The target was a phosphotyrosine protein phosphatase I domain-containing protein from a Syntrophobacteraceae bacterium.

Target sequence: MDEVQRKILFVCYGNACRSIMAEALARHYLGSSIQAASAGIAPLGHIPENTLLVLEELEVPSMGLHSKSIDAVPLDRFDCIINLSDMPLQAFIPRRFHDKVVDCHIQDPFGGSLDTYRKTRDLIEQVITNKLSGW

Starting binder sequence: QRLRSTRGFLERIDENVAGLNPAGRREVEAAAARFRGRRRVTAREMRELIDIVARAYELLEAQ

The two are predicted to dock like this:
């Protein structure tokens, strides 16, 4: 079976909650089909405990995840850039990459309860398992 | 690095301002004015500055 592994970048505001969850969940469920990464518009610089905890509840590995700026990511290496934020991601990246952007806004759980993080995780899991075939 | 700093976001604003009509330019420059000359801002102020970058882009796309 000759398949080219699709390279997908998940972007949110802080690269600490939503895009971290998306990277982990995409790798876990679709790792044989895709390569996943994540970045932030204004990176938090660390991953909150609740982000890691809700991934662990589903036994989803989080090894090697870290909060980083989209400016540190080689965008030319990705086939698709999934914008999980409510911002126009195009405002923050070179024009030549704008056609790679797919908007998929998910509410930011930062500062919320653990249950808020669980709901965010579950929504991202649904997006990953139900919509990634079209990406 | 400076793209994540106040200076870097102000540079992104200036790039888009060059293409804005006079009304859009006035709006964006007025919003950005209080960040000029600042090296550091609070997290709240950083979000406000990033919102200005987004607004400048949206204005440019609409004209």
């Amino acid at each position: 079976m000759d398949e080219v592994q699709r390279k997908i970048l998940f972007v949110c505001y802080g690269n600490a909650c939503r895009s971290i969850m998306a990277e982990a969940l995409a790798r876990h469920y679709l790792g044989s089909s895709i390569q996943a990464a994540s970045a932030g518009i204004a990176p938090l610089g660390h991953i909150p405990e609740n982000t890691l905890l809700v991934l662990e509840e589903l036994e989803v590995p989080s090894m090697g995840l870290h909060s980083k700026s989209i400016d540190a990511v080689p965008l030319d290496r990705f086939d698709c850039i999934i914008n999980l934020s409510d911002m126009p991601l195009q405002a923050f990246i070179p024009r030549r990459f704008h056609d790679k952007v797919v908007d998929c806004h998910i509410q930011d759980p930062f500062g919320g309860s653990l249950d808020t993080y669980r709901k965010t995780r579950d929504l991202i899991e649904q997006v990953i398992t139900n919509k990634l075939s079209g990406w | 690095q400076r793209l994540r700093s106040t200076r870097g976001f102000l540079e992104r604003i200036d790039e888009n301002v060059a293409g804005l009509n006079p009304a859009g330019r006035r709006e964006v420059e007025a919003a950005a004015a209080r960040f000029r000359g600042r090296r550091r801002v609070t997290a709240r102020e950083m979000r406000e500055l990033i919102d200005i970058v987004a607004r400048a882009y949206e204005l440019l796309e609409a004209q």

All structures and binding effects described here were computed, and would need to be confirmed by experiment.

In the first step, L3F and Y57F were introduced into the binder together and were predicted to impair binding severely. Loop residue L3 had rested against the target's D71, and Y57, in helix 3, against its P88, Q90 and A91. The variant could not be placed reliably on the target, so neither the bulkier loop residue nor the missing tyrosine hydroxyl could be singled out. The starting design remained the current lead.

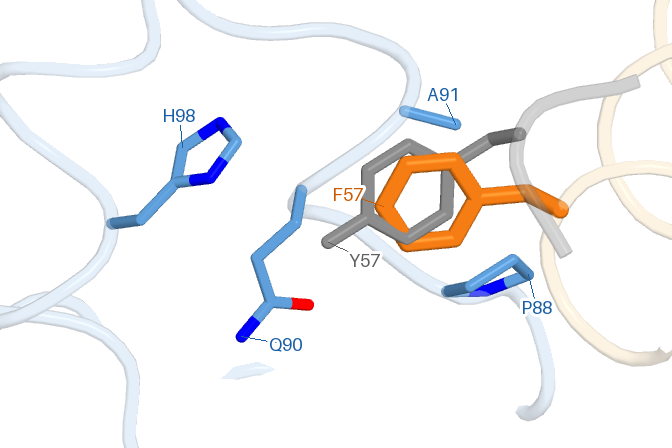
Y57F beside target residues P88, Q90, A91 and H98, with the old side chain in gray, the new one in orange and the target's residues in blue. Each close-up shows one of several predicted models, with close polar atoms joined by dashes; the text follows the consensus of the predictions, so the two can differ.

Variant R47V, assessed against the target, showed a large loss in predicted affinity. The long arginine side chain in helix 3 had lain against the target's Y13, which valine only grazed. The binder's I50 and E58 also lost hold of target M87 and P88, respectively, suggesting that the short, branched residue loosened the helix beyond its own position. R47 was retained.

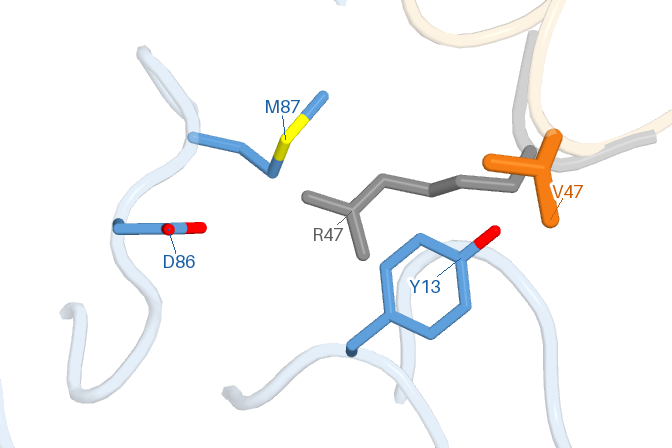
R47V with target residues Y13, D86 and M87.

When Y57K was modeled, the complex was strongly destabilized. The contacts of the tyrosine with target P88, Q90 and A91 gave way to an uncertain binding mode. A flexible, charged lysine was presumably a poor substitute for a ring on this largely nonpolar patch, and the replacement was discarded.

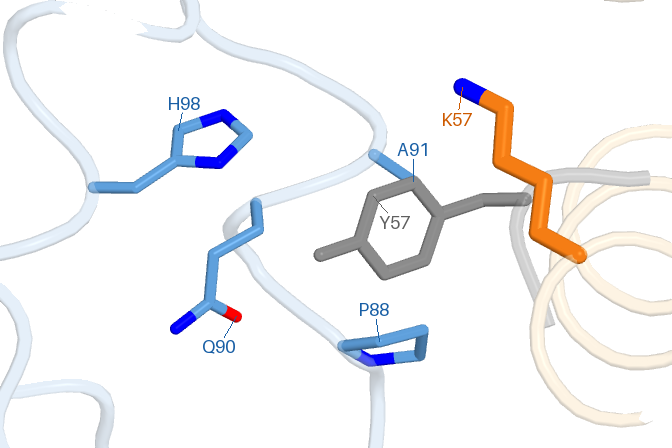
Y57K, laid onto the earlier design's pose, with target residues P88, Q90, A91 and H98.

Introducing F9K into helix 1 improved predicted binding. The phenylalanine had contacted only the target's F92. Lysine kept that contact, added packing and a backbone hydrogen bond with target I41, and formed a salt bridge with target D71. Its hydrocarbon stem and charged tip appeared to suit a site where nonpolar and acidic residues meet. The binder also shifted, bringing its R4 against target A72 and its R12 against I93 and P94, while its A54 and E58 drew away from P88. This variant became the current lead.

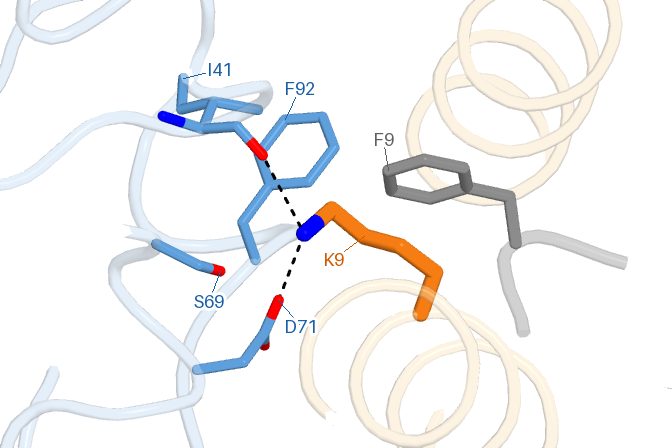
F9K with target residues I41, S69, D71 and F92.

Variant V53Q/A54F, altered at adjacent positions in helix 3, showed a large drop in computed affinity. V53 had sat against the target's A91 and F92, whereas glutamine kept only F92. F54 reached P88 and F92, where alanine had merely brushed A91 and F92. However, the binder's K9 exchanged its packing against I41 and F92 for packing against D71, and its R4 left A72. The two effects could not be separated, and neither replacement was kept.

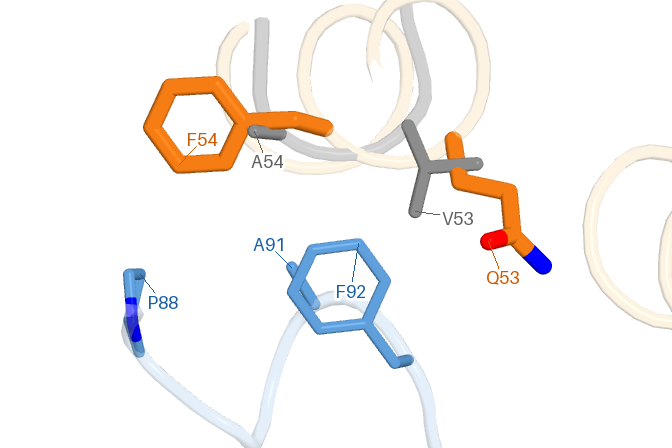
A54F and V53Q with target residues P88, A91 and F92.

When R4F was modeled with V53Q, the complex was greatly destabilized. In the current lead, loop residue R4 touched the target's A72, and V53 its A91 and F92. No dependable arrangement emerged for the variant, leaving no new contacts with which to explain the result, and the pair was set aside.

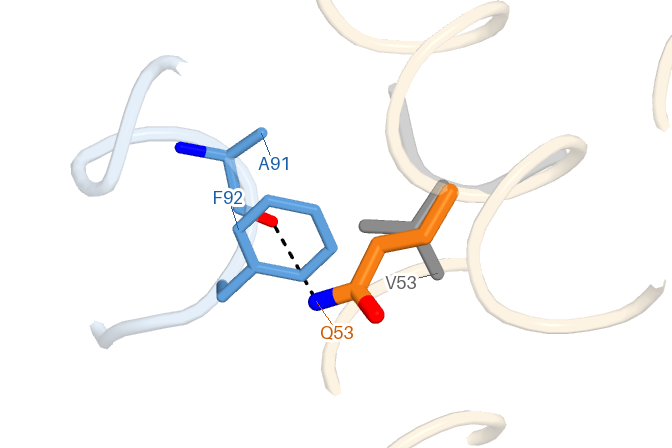
V53Q with target residues A91 and F92.

Introduced together, A32L and V53Q sharply impaired predicted binding. Position 32, in helix 2, had no consistent contact with the target as either residue. Q53 stayed against target F92 and hydrogen-bonded to the backbone of A91, and the binder's A54 reached P88. The binder shifted, however, and its K9 lost both interactions with I41 while its R4 lost A72. The new hydrogen bond apparently did not compensate, and the current lead stood.

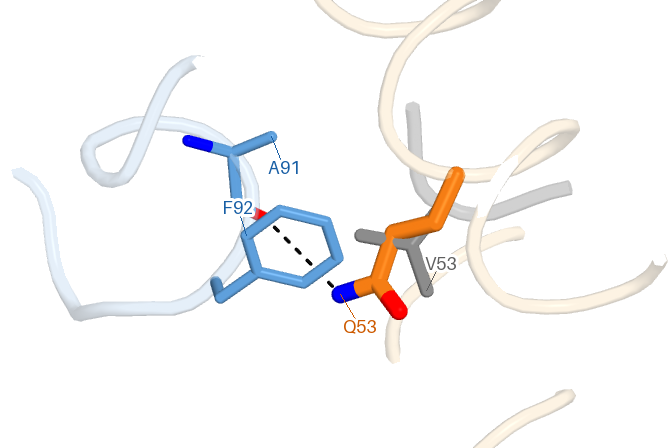
V53Q with target residues A91 and F92.

Variant V53Q, carrying no other replacement, showed a large loss in predicted affinity. Glutamine again held target F92 but not A91, the binder's K9 no longer packed against I41 or F92, and its R4 left A72. This replacement was thus damaging by itself and could have accounted for the three preceding losses. A compact, nonpolar valine probably fitted against A91 and F92 in a way that a longer, polar side chain could not, and V53 was kept.

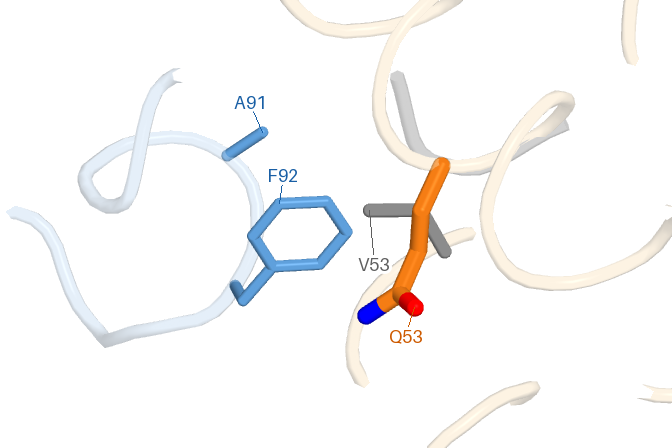
V53Q with target residues A91 and F92.

When I50A and V53Q were modeled together, the complex was markedly destabilized. I50, in helix 3, had spanned the target's Y13, I41, A42, M87 and F92, of which alanine retained only F92. Q53 hydrogen-bonded to the A91 backbone and the binder's A54 met P88 and F92, but K9 lost its I41 packing and D71 salt bridge, and R4 its A72 contact. Since V53Q was harmful alone, the step revealed little about I50A. The current lead was unchanged.

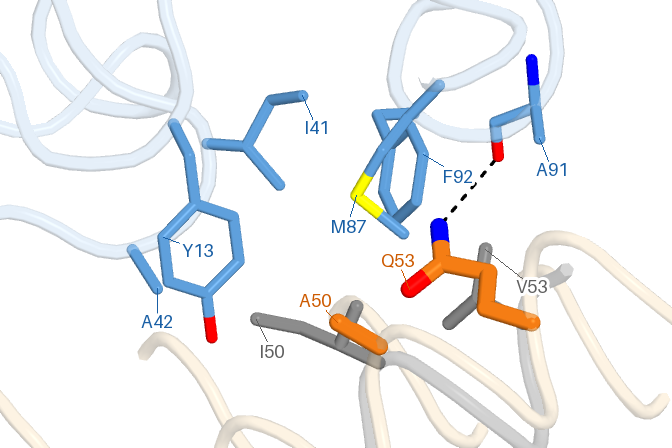
I50A and V53Q with target residues Y13, I41, A42, M87, A91 and F92.

Introducing L3R and R4F into the N-terminal loop improved predicted binding. Position 3 had no persistent target contact before or after. At position 4, the arginine's contact with target A72 was exchanged for a phenylalanine contact with A42. An aromatic ring may have suited this nonpolar stretch of target loop, although an indirect contribution from R3 could not be excluded. Both replacements passed into the current lead.

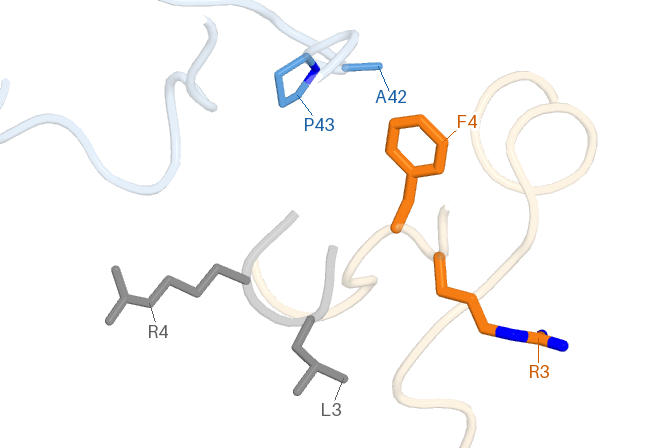
R4F and L3R, with the old binder laid onto the new pose, beside target residues A42 and P43.

Variant I50A/A54F showed a gain in predicted affinity. A50 only skimmed the surface around the target's Y13, I41 and F92 that isoleucine had covered, while F54 settled against M87 and P88, making firmer contact than alanine had. Bulk thus moved one turn along helix 3, and the smaller residue may have made room for the larger, though neither was tested alone. The binder's R2 gained a hydrogen bond to the backbone of target S67. Its F4 left A42 but lay against P43, and its K9 lost packing against I41 and F92 while keeping its polar interactions. The pair was carried forward.

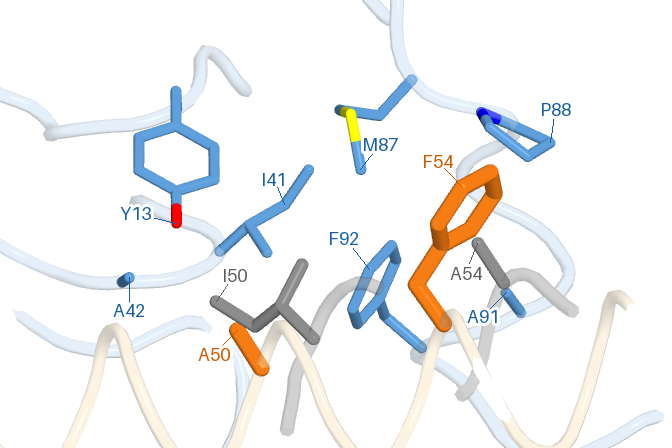
I50A and A54F with target residues Y13, I41, A42, M87, P88, A91 and F92.

When F4M and R47N were modeled, the complex was destabilized. M4 lay against the target's P43, as phenylalanine had. N47 maintained contact with Y13 and added a hydrogen bond to it, and the binder's M46 gained A42. These contacts did not explain the decline, and F4 and R47 were retained.

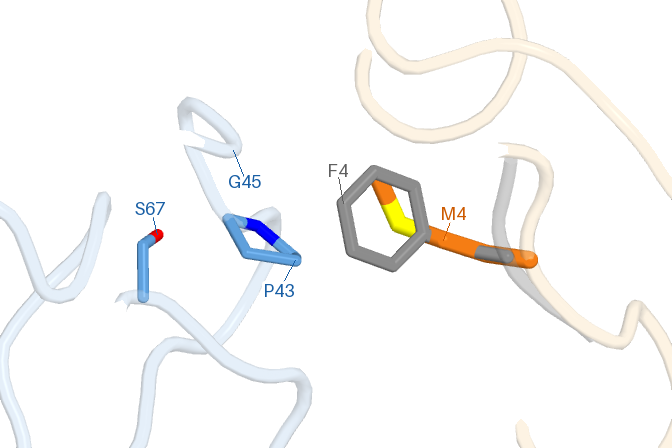
F4M with target residues P43, G45 and S67.

Introduced together, F4W and K9E were predicted to impair binding severely. F4 had rested on the target's P43, and K9 had bonded to D71 and the I41 backbone, but the variant had no credible placement. Glutamate would be expected to repel D71 and could not donate the lysine's hydrogen bond, making charge reversal a plausible cause, although the larger tryptophan might also have contributed. Both were rejected.

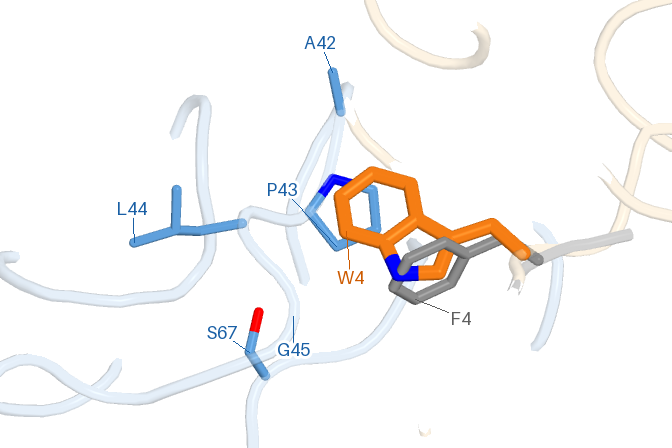
F4W, laid onto the earlier design's pose, with target residues A42, P43, L44, G45 and S67.

Variant R12Y/F54I showed a large loss in computed affinity. R12, in helix 1, had extended across the target's F92, I93 and P94, whereas tyrosine met only A91. I54 kept M87 but traded P88 for F92, and the binder shifted, returning its K9 to F92. Reduced coverage at either position could have been responsible, and the current lead was retained.

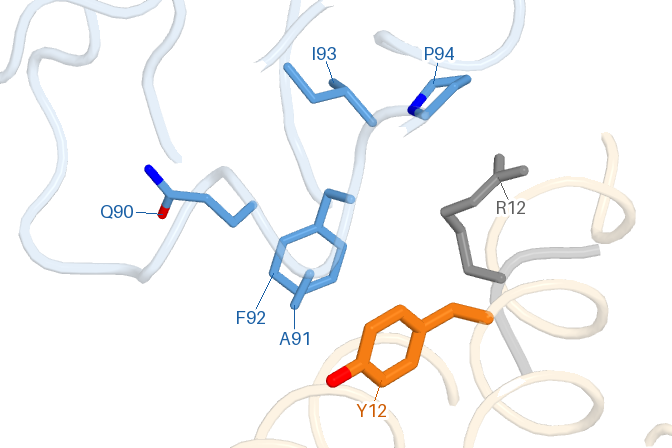
R12Y with target residues Q90, A91, F92, I93 and P94.

When M46L and Y57G were modeled in helix 3, the complex was destabilized. L46 made a firmer contact with the target's P43 than the loosely placed methionine had, and the binder's R47 gained A42. Glycine, however, abandoned the tyrosine's contacts with P88 and A91 and would also tend to weaken the helix. These costs probably outweighed the added packing, and the pair was not adopted.

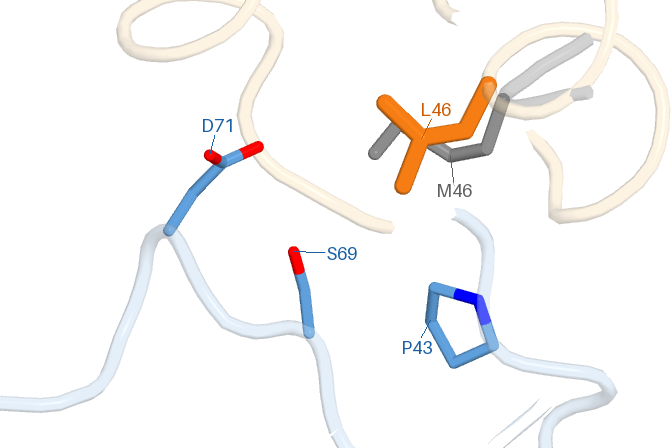
M46L with target residues P43, S69 and D71.

Introducing A43I and R47H into helix 3 impaired predicted binding. The binder's I43 pressed against target L44, which alanine had scarcely reached. H47 kept the contact with Y13 and added both packing and a backbone hydrogen bond with A42. The richer contacts offered no explanation for the loss, although it resembled the earlier declines when R47 was replaced. Neither replacement was kept.

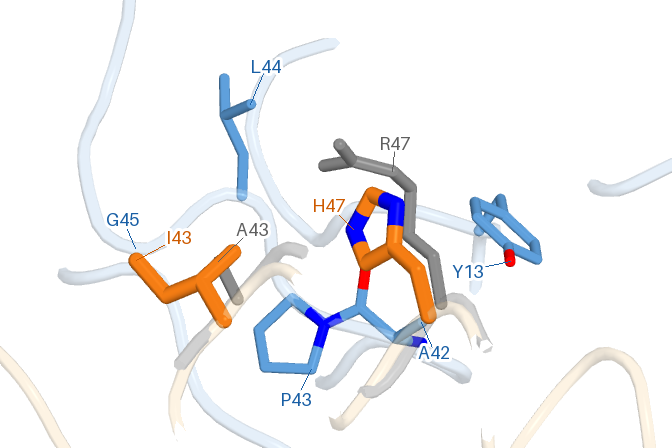
R47H and A43I with target residues Y13, A42, P43, L44 and G45.

Variant G8R/Y57I showed a steep fall in predicted affinity. G8, in helix 1, had lain just within reach of the target's D71, but arginine formed no lasting contact there despite its complementary charge. I57 lost the tyrosine's hold on P88 and A91, and the binder adopted a different orientation. Either replacement could have displaced it, and the current lead stood.

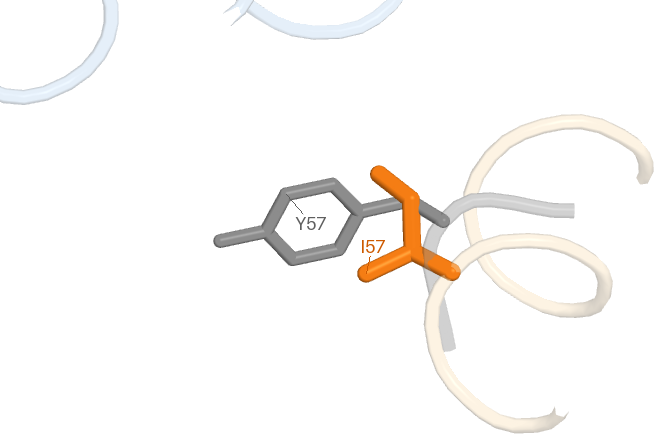
Y57I, with the old binder laid onto the new pose and no target residue close enough to be drawn.

When Y57D was modeled, the complex was strongly destabilized, and the binder could no longer be positioned with any certainty. A short, charged aspartate was presumably unable to cover the target's P88 and A91 as tyrosine had. As with lysine, replacing this one residue was enough to unsettle the modeled interface, and Y57 was retained.

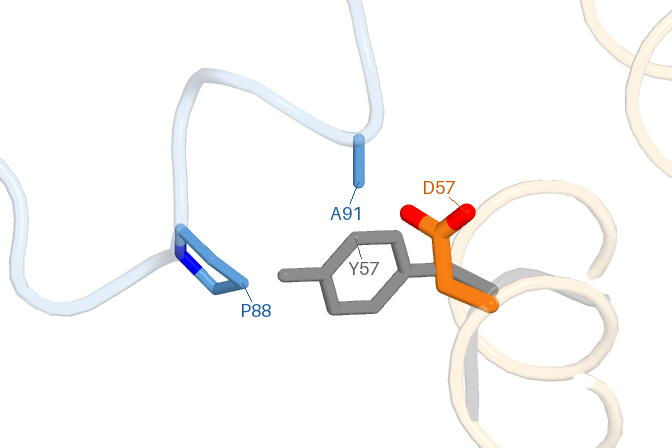
Y57D, laid onto the earlier design's pose, with target residues P88 and A91.

The best design overall was therefore the one obtained in the eleventh step, carrying L3R, R4F, F9K, I50A and A54F. It was predicted to bind far better than the starting design, and its interface was modeled with confidence.

Final binder sequence: QRRFSTRGKLERIDENVAGLNPAGRREVEAAAARFRGRRRVTAREMRELADIVFRAYELLEAQ

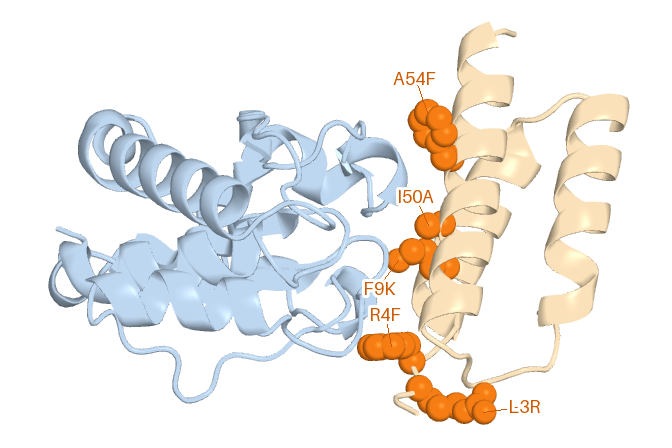
The whole final complex, with the target in pale blue, the binder in pale orange and the side chains that differ from the start as orange spheres.

Taken together, the predictions favored a binder whose helix 3 covered the target's nonpolar M87, P88, A91 and F92, with a compact valine at position 53, a tyrosine at 57 and a phenylalanine at 54 paired with alanine at 50. In helix 1, they favored a lysine at position 9, bridging target D71 and the I41 backbone, and a long arginine at 12 across F92, I93 and P94. Another arginine, at 47, was preferred against target Y13. In the binder's loop, F4, introduced together with R3, lay on target P43, and R2 bonded to the S67 backbone.

The clearest things to avoid, each computed to be harmful alone, were glutamine at position 53, valine at 47 and lysine or aspartate at 57. An acidic residue at 9 and replacements at 12 were suspect on the weaker evidence of paired changes. Additional hydrogen bonds at 47 or 53 never came with better predicted binding, so a new contact was no reason in itself to give up a side chain that already fitted the target.